# Mutating a nanobody against a DUF4911 domain-containing protein

The target, a DUF4911 domain-containing protein from Desulfobacterales: MSTRKSYYRINRNQICFVRFILEAYEGIALMRTINAKKGIIEIMTAPGCENDVDEILHSLSQSIKMIPINGEQYNDE

The starting binder, a 122-residue nanobody: QVQLQESGGGLVQAGGSLRLSCAASGRGLRIYVMGWFRQAPGKEREFVAAVNWSSGNTYNADSVKGRFTISRDNAKNTVSLQMNSLKPEDTAVYYCAALAVTLSNPRPYLYWGQGTQVTVSS

Backbone model:
Amino acid sequence: MSTRKSYYRINRNQICFVRFILEAYEGIALMRTINAKKGIIEIMTAPGCENDVDEILHSLSQSIKMIPINGEQYNDE
Amino acid sequence: QVQLQESGGGLVQAGGSLRLSCAASGRGLRIYVMGWFRQAPGKEREFVAAVNWSSGNTYNADSVKGRFTISRDNAKNTVSLQMNSLKPEDTAVYYCAALAVTLSNPRPYLYWGQGTQVTVSS
């Protein structure tokens, strides 16, 4: 089983709110701040929780600009 | 379906105070987070404050820290925002938001109210 990693650029002053939202719903995802100044975040989605996380992110994106980005260079193996 | 009803907005002079309220309702409603955003004309919607419903832990945006206090009433599914030391730059439409599930939508979703206007005159 593998954790899904996805990457977004958001307004830096929204980083703590996005973390607060994701952490409020029982262990479905974790957020890491990759670059606080540029607002780059990584969302690590638990296996089997992808649909739930996607619904949360979709509802957030209706009011917070969340730009999906390619994060290949941030992925630690 | 979730209904979020904001109240308490209005016109106030700089340095004054307002208290916003938002009541959430819905069949089988379970709330995870409630909070407030605001949007001034021509600007992006900005986070203001939120509360984790089960723990009661709160988080405020830096721009309002020390001036605004968010609180909850679990029994009434109501969140309030006490806004003190108001400045003209606080002028915005304030939107209530809730991360919740219901009987008709058992997956968590972020719901929004219709907004209440807060105007701070100098």

Residues are numbered sequentially along each chain, not by an antibody scheme. All structures and effects on binding were predicted by computer, and none was measured.

The site was largely helical. In one stretch, target Phe17, Phe20, Ile21 and Tyr25 presented a hydrophobic surface to the nanobody's framework and its three binding loops, CDR1 to CDR3. A second stretch, from target Asn51 to Ser63, lay mainly against CDR3. Each mutant was compared with its parent, the best design up to that point.

## Arg107Ile

Binding after Arg107Ile was predicted to be worse than that of the parent. In CDR3, Arg107 had rested against target Asn51 and formed a salt bridge with target Asp52. Isoleucine cannot pair with a charge, but the mutant could not be placed reliably, so the cause remained uncertain. Arginine was kept.

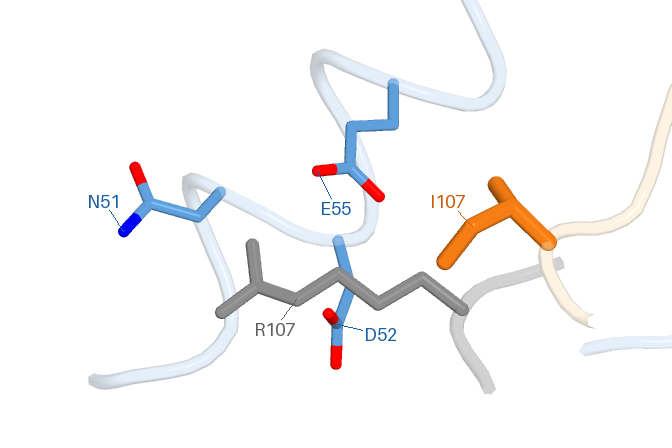
Arg107Ile, with the old side chain in gray, the new one in orange, and target Asn51, Asp52 and Glu55 in blue. Each close-up shows one of several predicted models, with close polar atoms joined by dashes; the description keeps to bonds found in a majority of the models.

## Tyr109Ser

The Tyr109Ser mutant was expected to bind much as the parent did. This CDR3 tyrosine had contacted target Ser59 and hydrogen-bonded to target Gln62, whereas serine only grazed Ser59. Those interactions apparently contributed little, and the parent was retained.

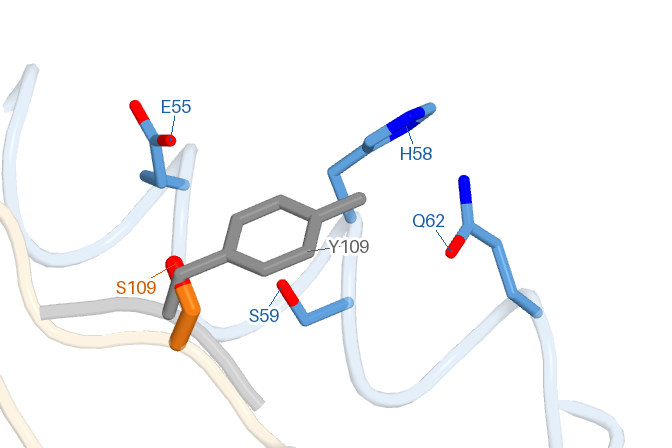
Tyr109Ser beside target Glu55, His58, Ser59 and Gln62.

## Arg107Tyr

Modelling suggested that Arg107Tyr left recognition of the target essentially unchanged. Tyrosine gave up the salt bridge but lay against target Asn51, Asp52 and Glu55, which implied that a positive charge was not required here. The mutation was not adopted.

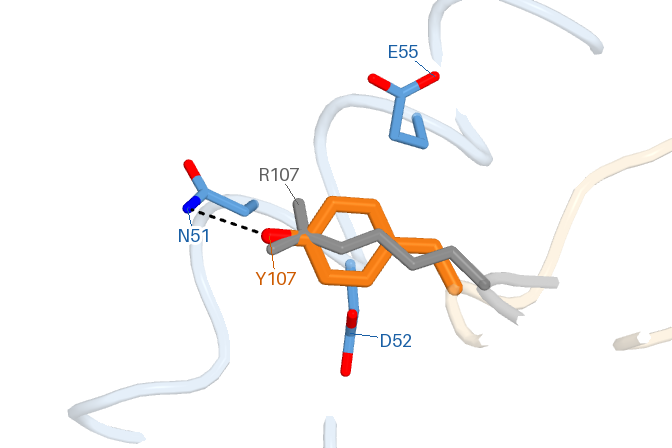
Arg107Tyr beside target Asn51, Asp52 and Glu55.

## Asn57Ser and Leu99Phe

With Asn57Ser and Leu99Phe, affinity was estimated to be higher than the parent's. In CDR3, Leu99 had reached only target Ile21, while phenylalanine also met Tyr25, Ile56 and Leu60, spanning both stretches of the site. CDR2 residue 57 brushed target Phe20 before and after.

Other contacts shifted too: binder Pro108 exchanged packing on target Ile56 for a backbone hydrogen bond to target Ser59, and binder Arg107 lost its bridge to target Asp52. The aromatic ring was the likelier source of the gain, although neither mutation was tested alone. Both were carried forward.

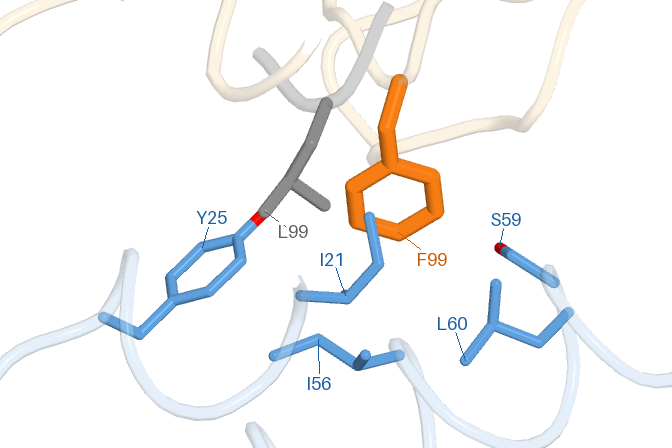
Leu99Phe among target Ile21, Tyr25, Ile56, Ser59 and Leu60.

## Asn52Glu and Pro108Met

Built from the new parent, the mutant carrying Asn52Glu and Pro108Met was predicted to be a far weaker binder. Asn52 in CDR2 had leaned on target Phe20, and the Pro108 backbone in CDR3 had bonded to target Ser59. No reliable complex emerged. A charge beside the target's ring or the loss of proline's rigidity might have been responsible. Both mutations were dropped.

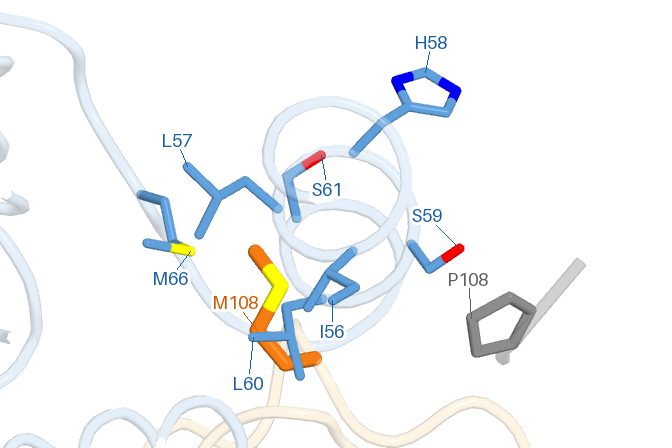
Pro108Met, overlaid on the parent's pose, near target Ile56, Ser59 and Leu60.

## Ala50Val

Computed binding after Ala50Val was on par with that of the parent. This CDR2 alanine touched target Phe20, and the larger valine reached target Phe17 as well. There seemed to be room for the extra bulk but no reward, so alanine stayed.

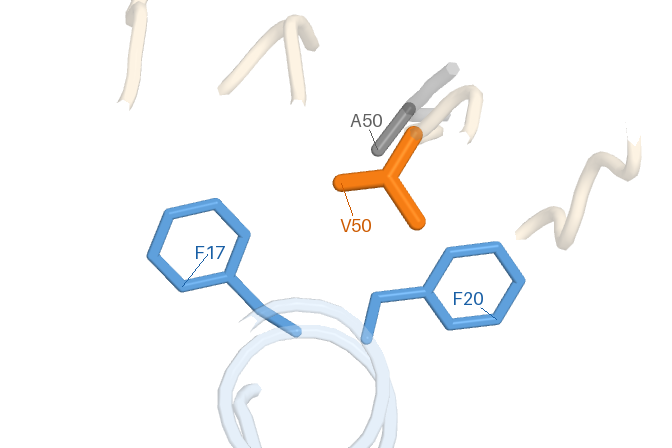
Ala50Val beside target Phe17 and Phe20.

## Tyr32Phe and Leu110Glu

The mutant with Tyr32Phe and Leu110Glu was expected to bind far less avidly than the parent. Tyr32 in CDR1 had contacted target Tyr25, and Leu110 in CDR3 had contacted target Phe17 and Ser63. Placing a carboxylate on a hydrophobic surface was the more drastic change, but with two mutations and no trustworthy pose, that explanation was conjecture. Neither was kept.

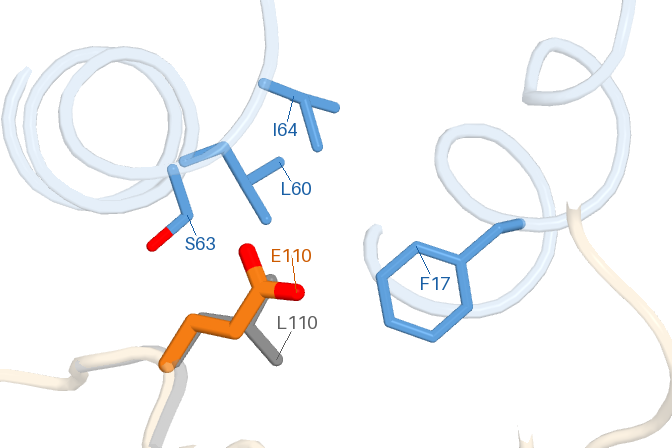
Leu110Glu, overlaid on the parent's pose, near target Phe17, Leu60, Ser63 and Ile64.

## Tyr59Glu

The model suggested that Tyr59Glu enhanced recognition of the target. The CDR2 tyrosine had lain against target Cys16 and Phe20. Glutamate preserved the Phe20 contact and added a salt bridge to target Arg19, probably profiting from a complementary charge at the edge of the hydrophobic patch. This mutant became the parent.

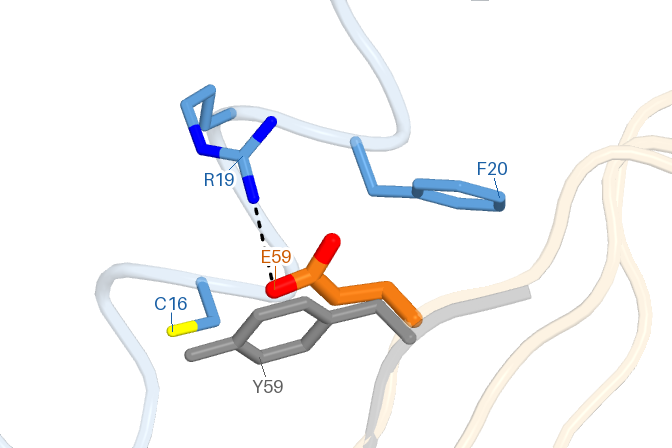
Tyr59Glu beside target Cys16, Arg19 and Phe20.

## Thr58Asp

The affinity of the Thr58Asp mutant was estimated to be close to the parent's. Both side chains only skimmed target Phe20, and the new CDR2 carboxylate, unlike its neighbour, found no charged partner. Threonine was retained.

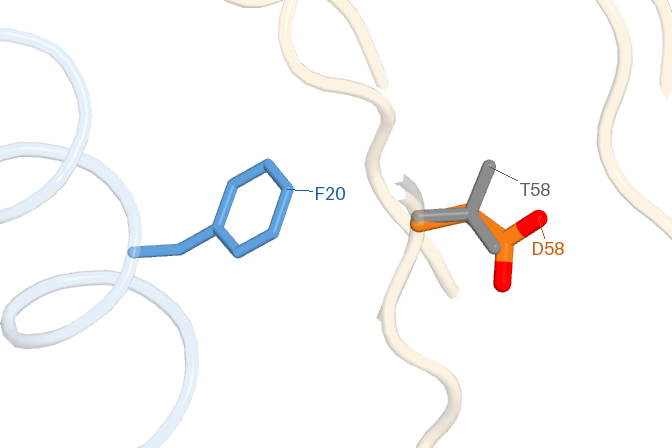
Thr58Asp near target Phe20.

## Glu59Arg and Pro108Arg

Introducing Glu59Arg and Pro108Arg into the parent gave a far weaker predicted binder. Binder Arg59 bridged to target Glu23 but sat close to the like charge of target Arg19. Binder Arg108 kept the backbone bond to target Ser59, adding a hydrogen bond to target Tyr25 and a salt bridge to target Glu55. Charge repulsion, a looser CDR3 or both may have outweighed these new contacts. The pair was discarded.

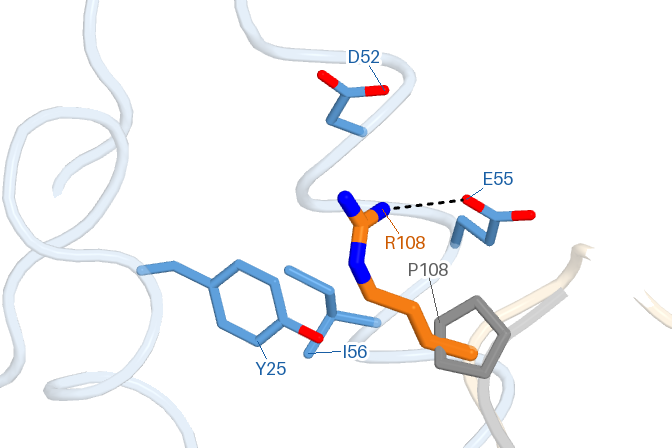
Pro108Arg beside target Tyr25, Asp52, Glu55 and Ile56.

## Ser57Tyr

Predicted binding after Ser57Tyr was worse than that of the parent. Tyrosine settled against target Phe20, which the CDR2 serine had scarcely reached, so the contacts did not explain the loss. Serine stayed.

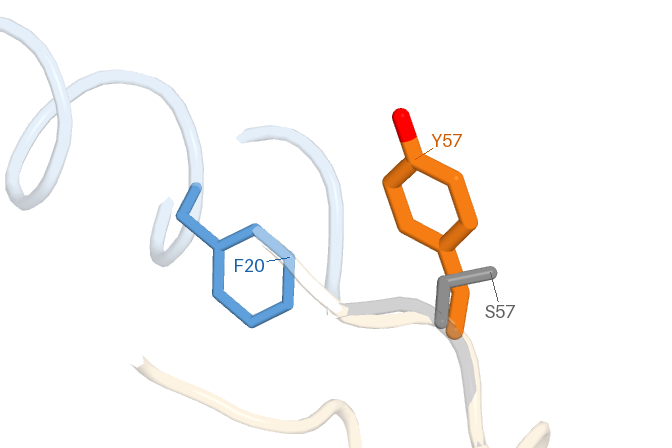
Ser57Tyr beside target Phe20.

## Val51Asn and Leu110Ala

The mutant with Val51Asn and Leu110Ala was expected to bind much less avidly than the parent. CDR2 residue 51 hardly met target Phe20 in either form. Binder Ala110 made a backbone hydrogen bond to target Ser59 but lost leucine's contact with target Phe17, while binder Phe99 shifted from target Tyr25 and Ile56 toward Phe17. Poorer hydrophobic packing was a plausible cause, though asparagine might also have disturbed the nanobody's fold. Neither mutation was kept.

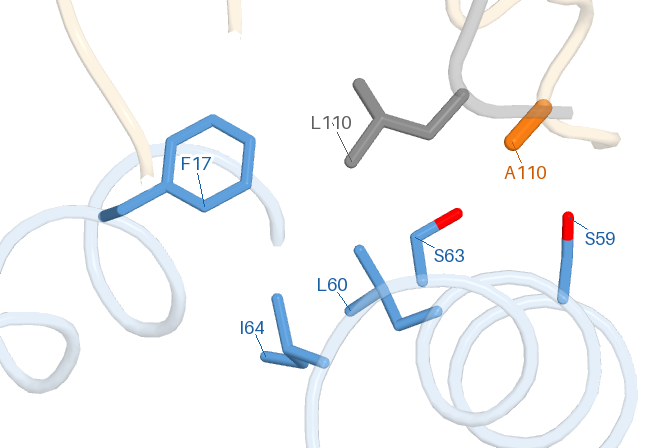
Leu110Ala near target Phe17, Ser59, Leu60, Ser63 and Ile64.

## Phe99Trp

According to the model, Phe99Trp improved recognition of the target. Tryptophan still touched target Ile21, Ile56 and Leu60, and it now reached target Ser59 and hydrogen-bonded to target Tyr25, although binder Tyr32 lost contact with that tyrosine. The indole offers both a broad face and a hydrogen-bond donor, which likely suited this partly polar pocket. The mutation was carried forward.

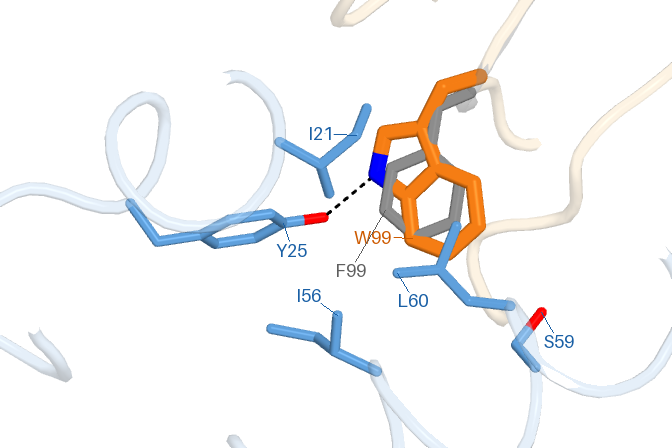
Phe99Trp among target Ile21, Tyr25, Ile56, Ser59 and Leu60.

## Glu59Phe

The Glu59Phe mutant had a lower estimated affinity than the parent. Like the original tyrosine, phenylalanine contacted target Cys16 and Phe20 but could form no salt bridge with target Arg19. This supported the inference that charge mattered more than an aromatic ring here, and glutamate was retained.

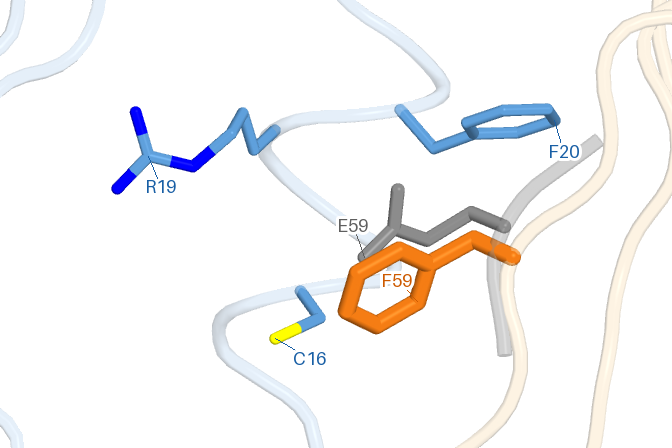
Glu59Phe beside target Cys16, Arg19 and Phe20.

## Trp99Leu

Made from the same parent, the Trp99Leu mutant was modelled as much the weaker binder. Leucine touched only target Ile21, giving up Ile56, Ser59, Leu60 and the hydrogen bond to Tyr25. Framework contacts with target Asn13 and Cys16 also disappeared. This single reversion isolated the importance of binder position 99, where tryptophan stayed.

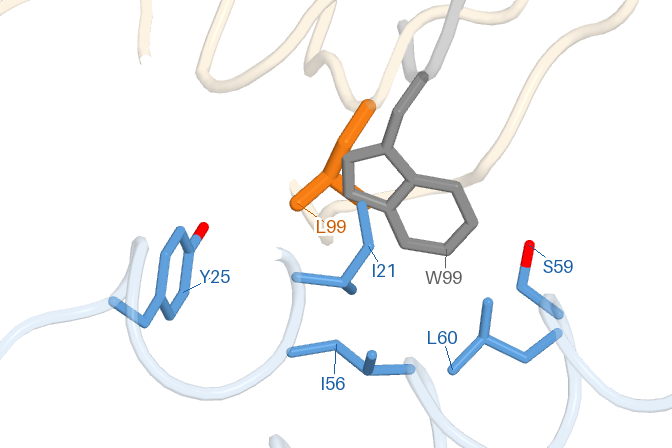
Trp99Leu among target Ile21, Tyr25, Ile56, Ser59 and Leu60.

## Arg107Ile in the Trp99 parent

Binding after Arg107Ile was this time predicted to be on par with that of the parent. Binder Arg107 now paired with target Glu55, and isoleucine kept that contact without the salt bridge. The same mutation had hurt the starting design, so interactions gained since then may have made this position less critical. The parent was unchanged.

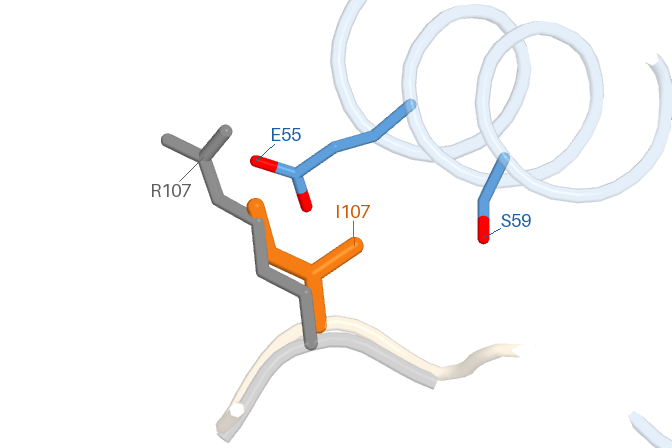
Arg107Ile near target Glu55 and Ser59.

## Val51Ala and Trp99Ile

The model suggested that Val51Ala with Trp99Ile severely hindered recognition, and it gave no dependable pose. Binder Val51 had been marginal to the interface, whereas Trp99 had linked both target helices. Loss of the indole was the likelier cause, in keeping with Trp99Leu, but an effect of alanine could not be excluded. Both were rejected.

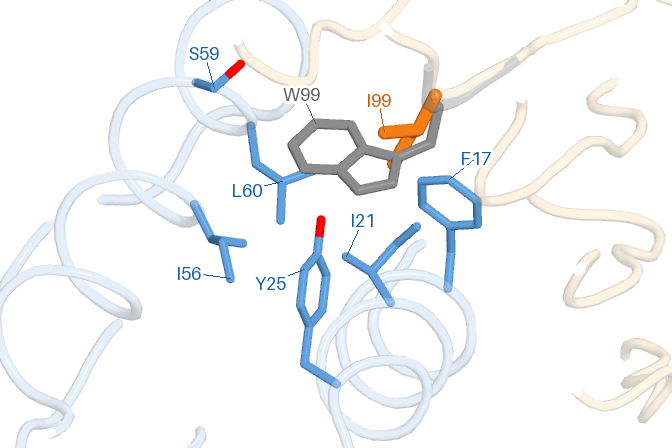
Trp99Ile, overlaid on the parent's pose, among target Phe17, Ile21, Tyr25, Ile56 and Leu60.

## The design with Asn57Ser, Tyr59Glu and Leu99Trp

The best design overall carried these three mutations: QVQLQESGGGLVQAGGSLRLSCAASGRGLRIYVMGWFRQAPGKEREFVAAVNWSSGSTENADSVKGRFTISRDNAKNTVSLQMNSLKPEDTAVYYCAAWAVTLSNPRPYLYWGQGTQVTVSS

It was predicted to bind far better than the starting nanobody, and its interface was modelled with confidence.

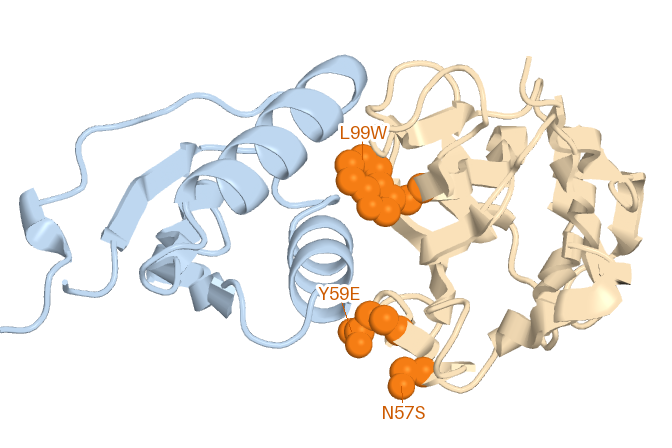
The final complex, with the target in pale blue, the binder in pale orange and the side chains that differ from the start as orange spheres.

## What the target wants from a binder

The predictions favored a large aromatic residue at binder position 99, best of all tryptophan, to span target Ile21, Ile56 and Leu60 and bond to target Tyr25. At binder position 59 they favored glutamate, opposite target Arg19.

Around these anchors, binder Val33, Phe37, Phe47, Ala50, Asn52 and Leu110 covered the hydrophobic surface of target Phe17, Phe20 and Ile21. The backbone of binder Pro108 bonded to target Ser59, and binder Trp112 to target Ser63. Binder positions 50, 58 and 109 tolerated the mutations tried without gain, while tolerance at 107 depended on the side chain and the parent.

The predictions argued against aliphatic residues at binder position 99, aromatic residues at 59 and tyrosine at 57. They also favored leaving Pro108 and Leu110 in place and keeping positive charge away from target Arg19, although that evidence came only from double mutants.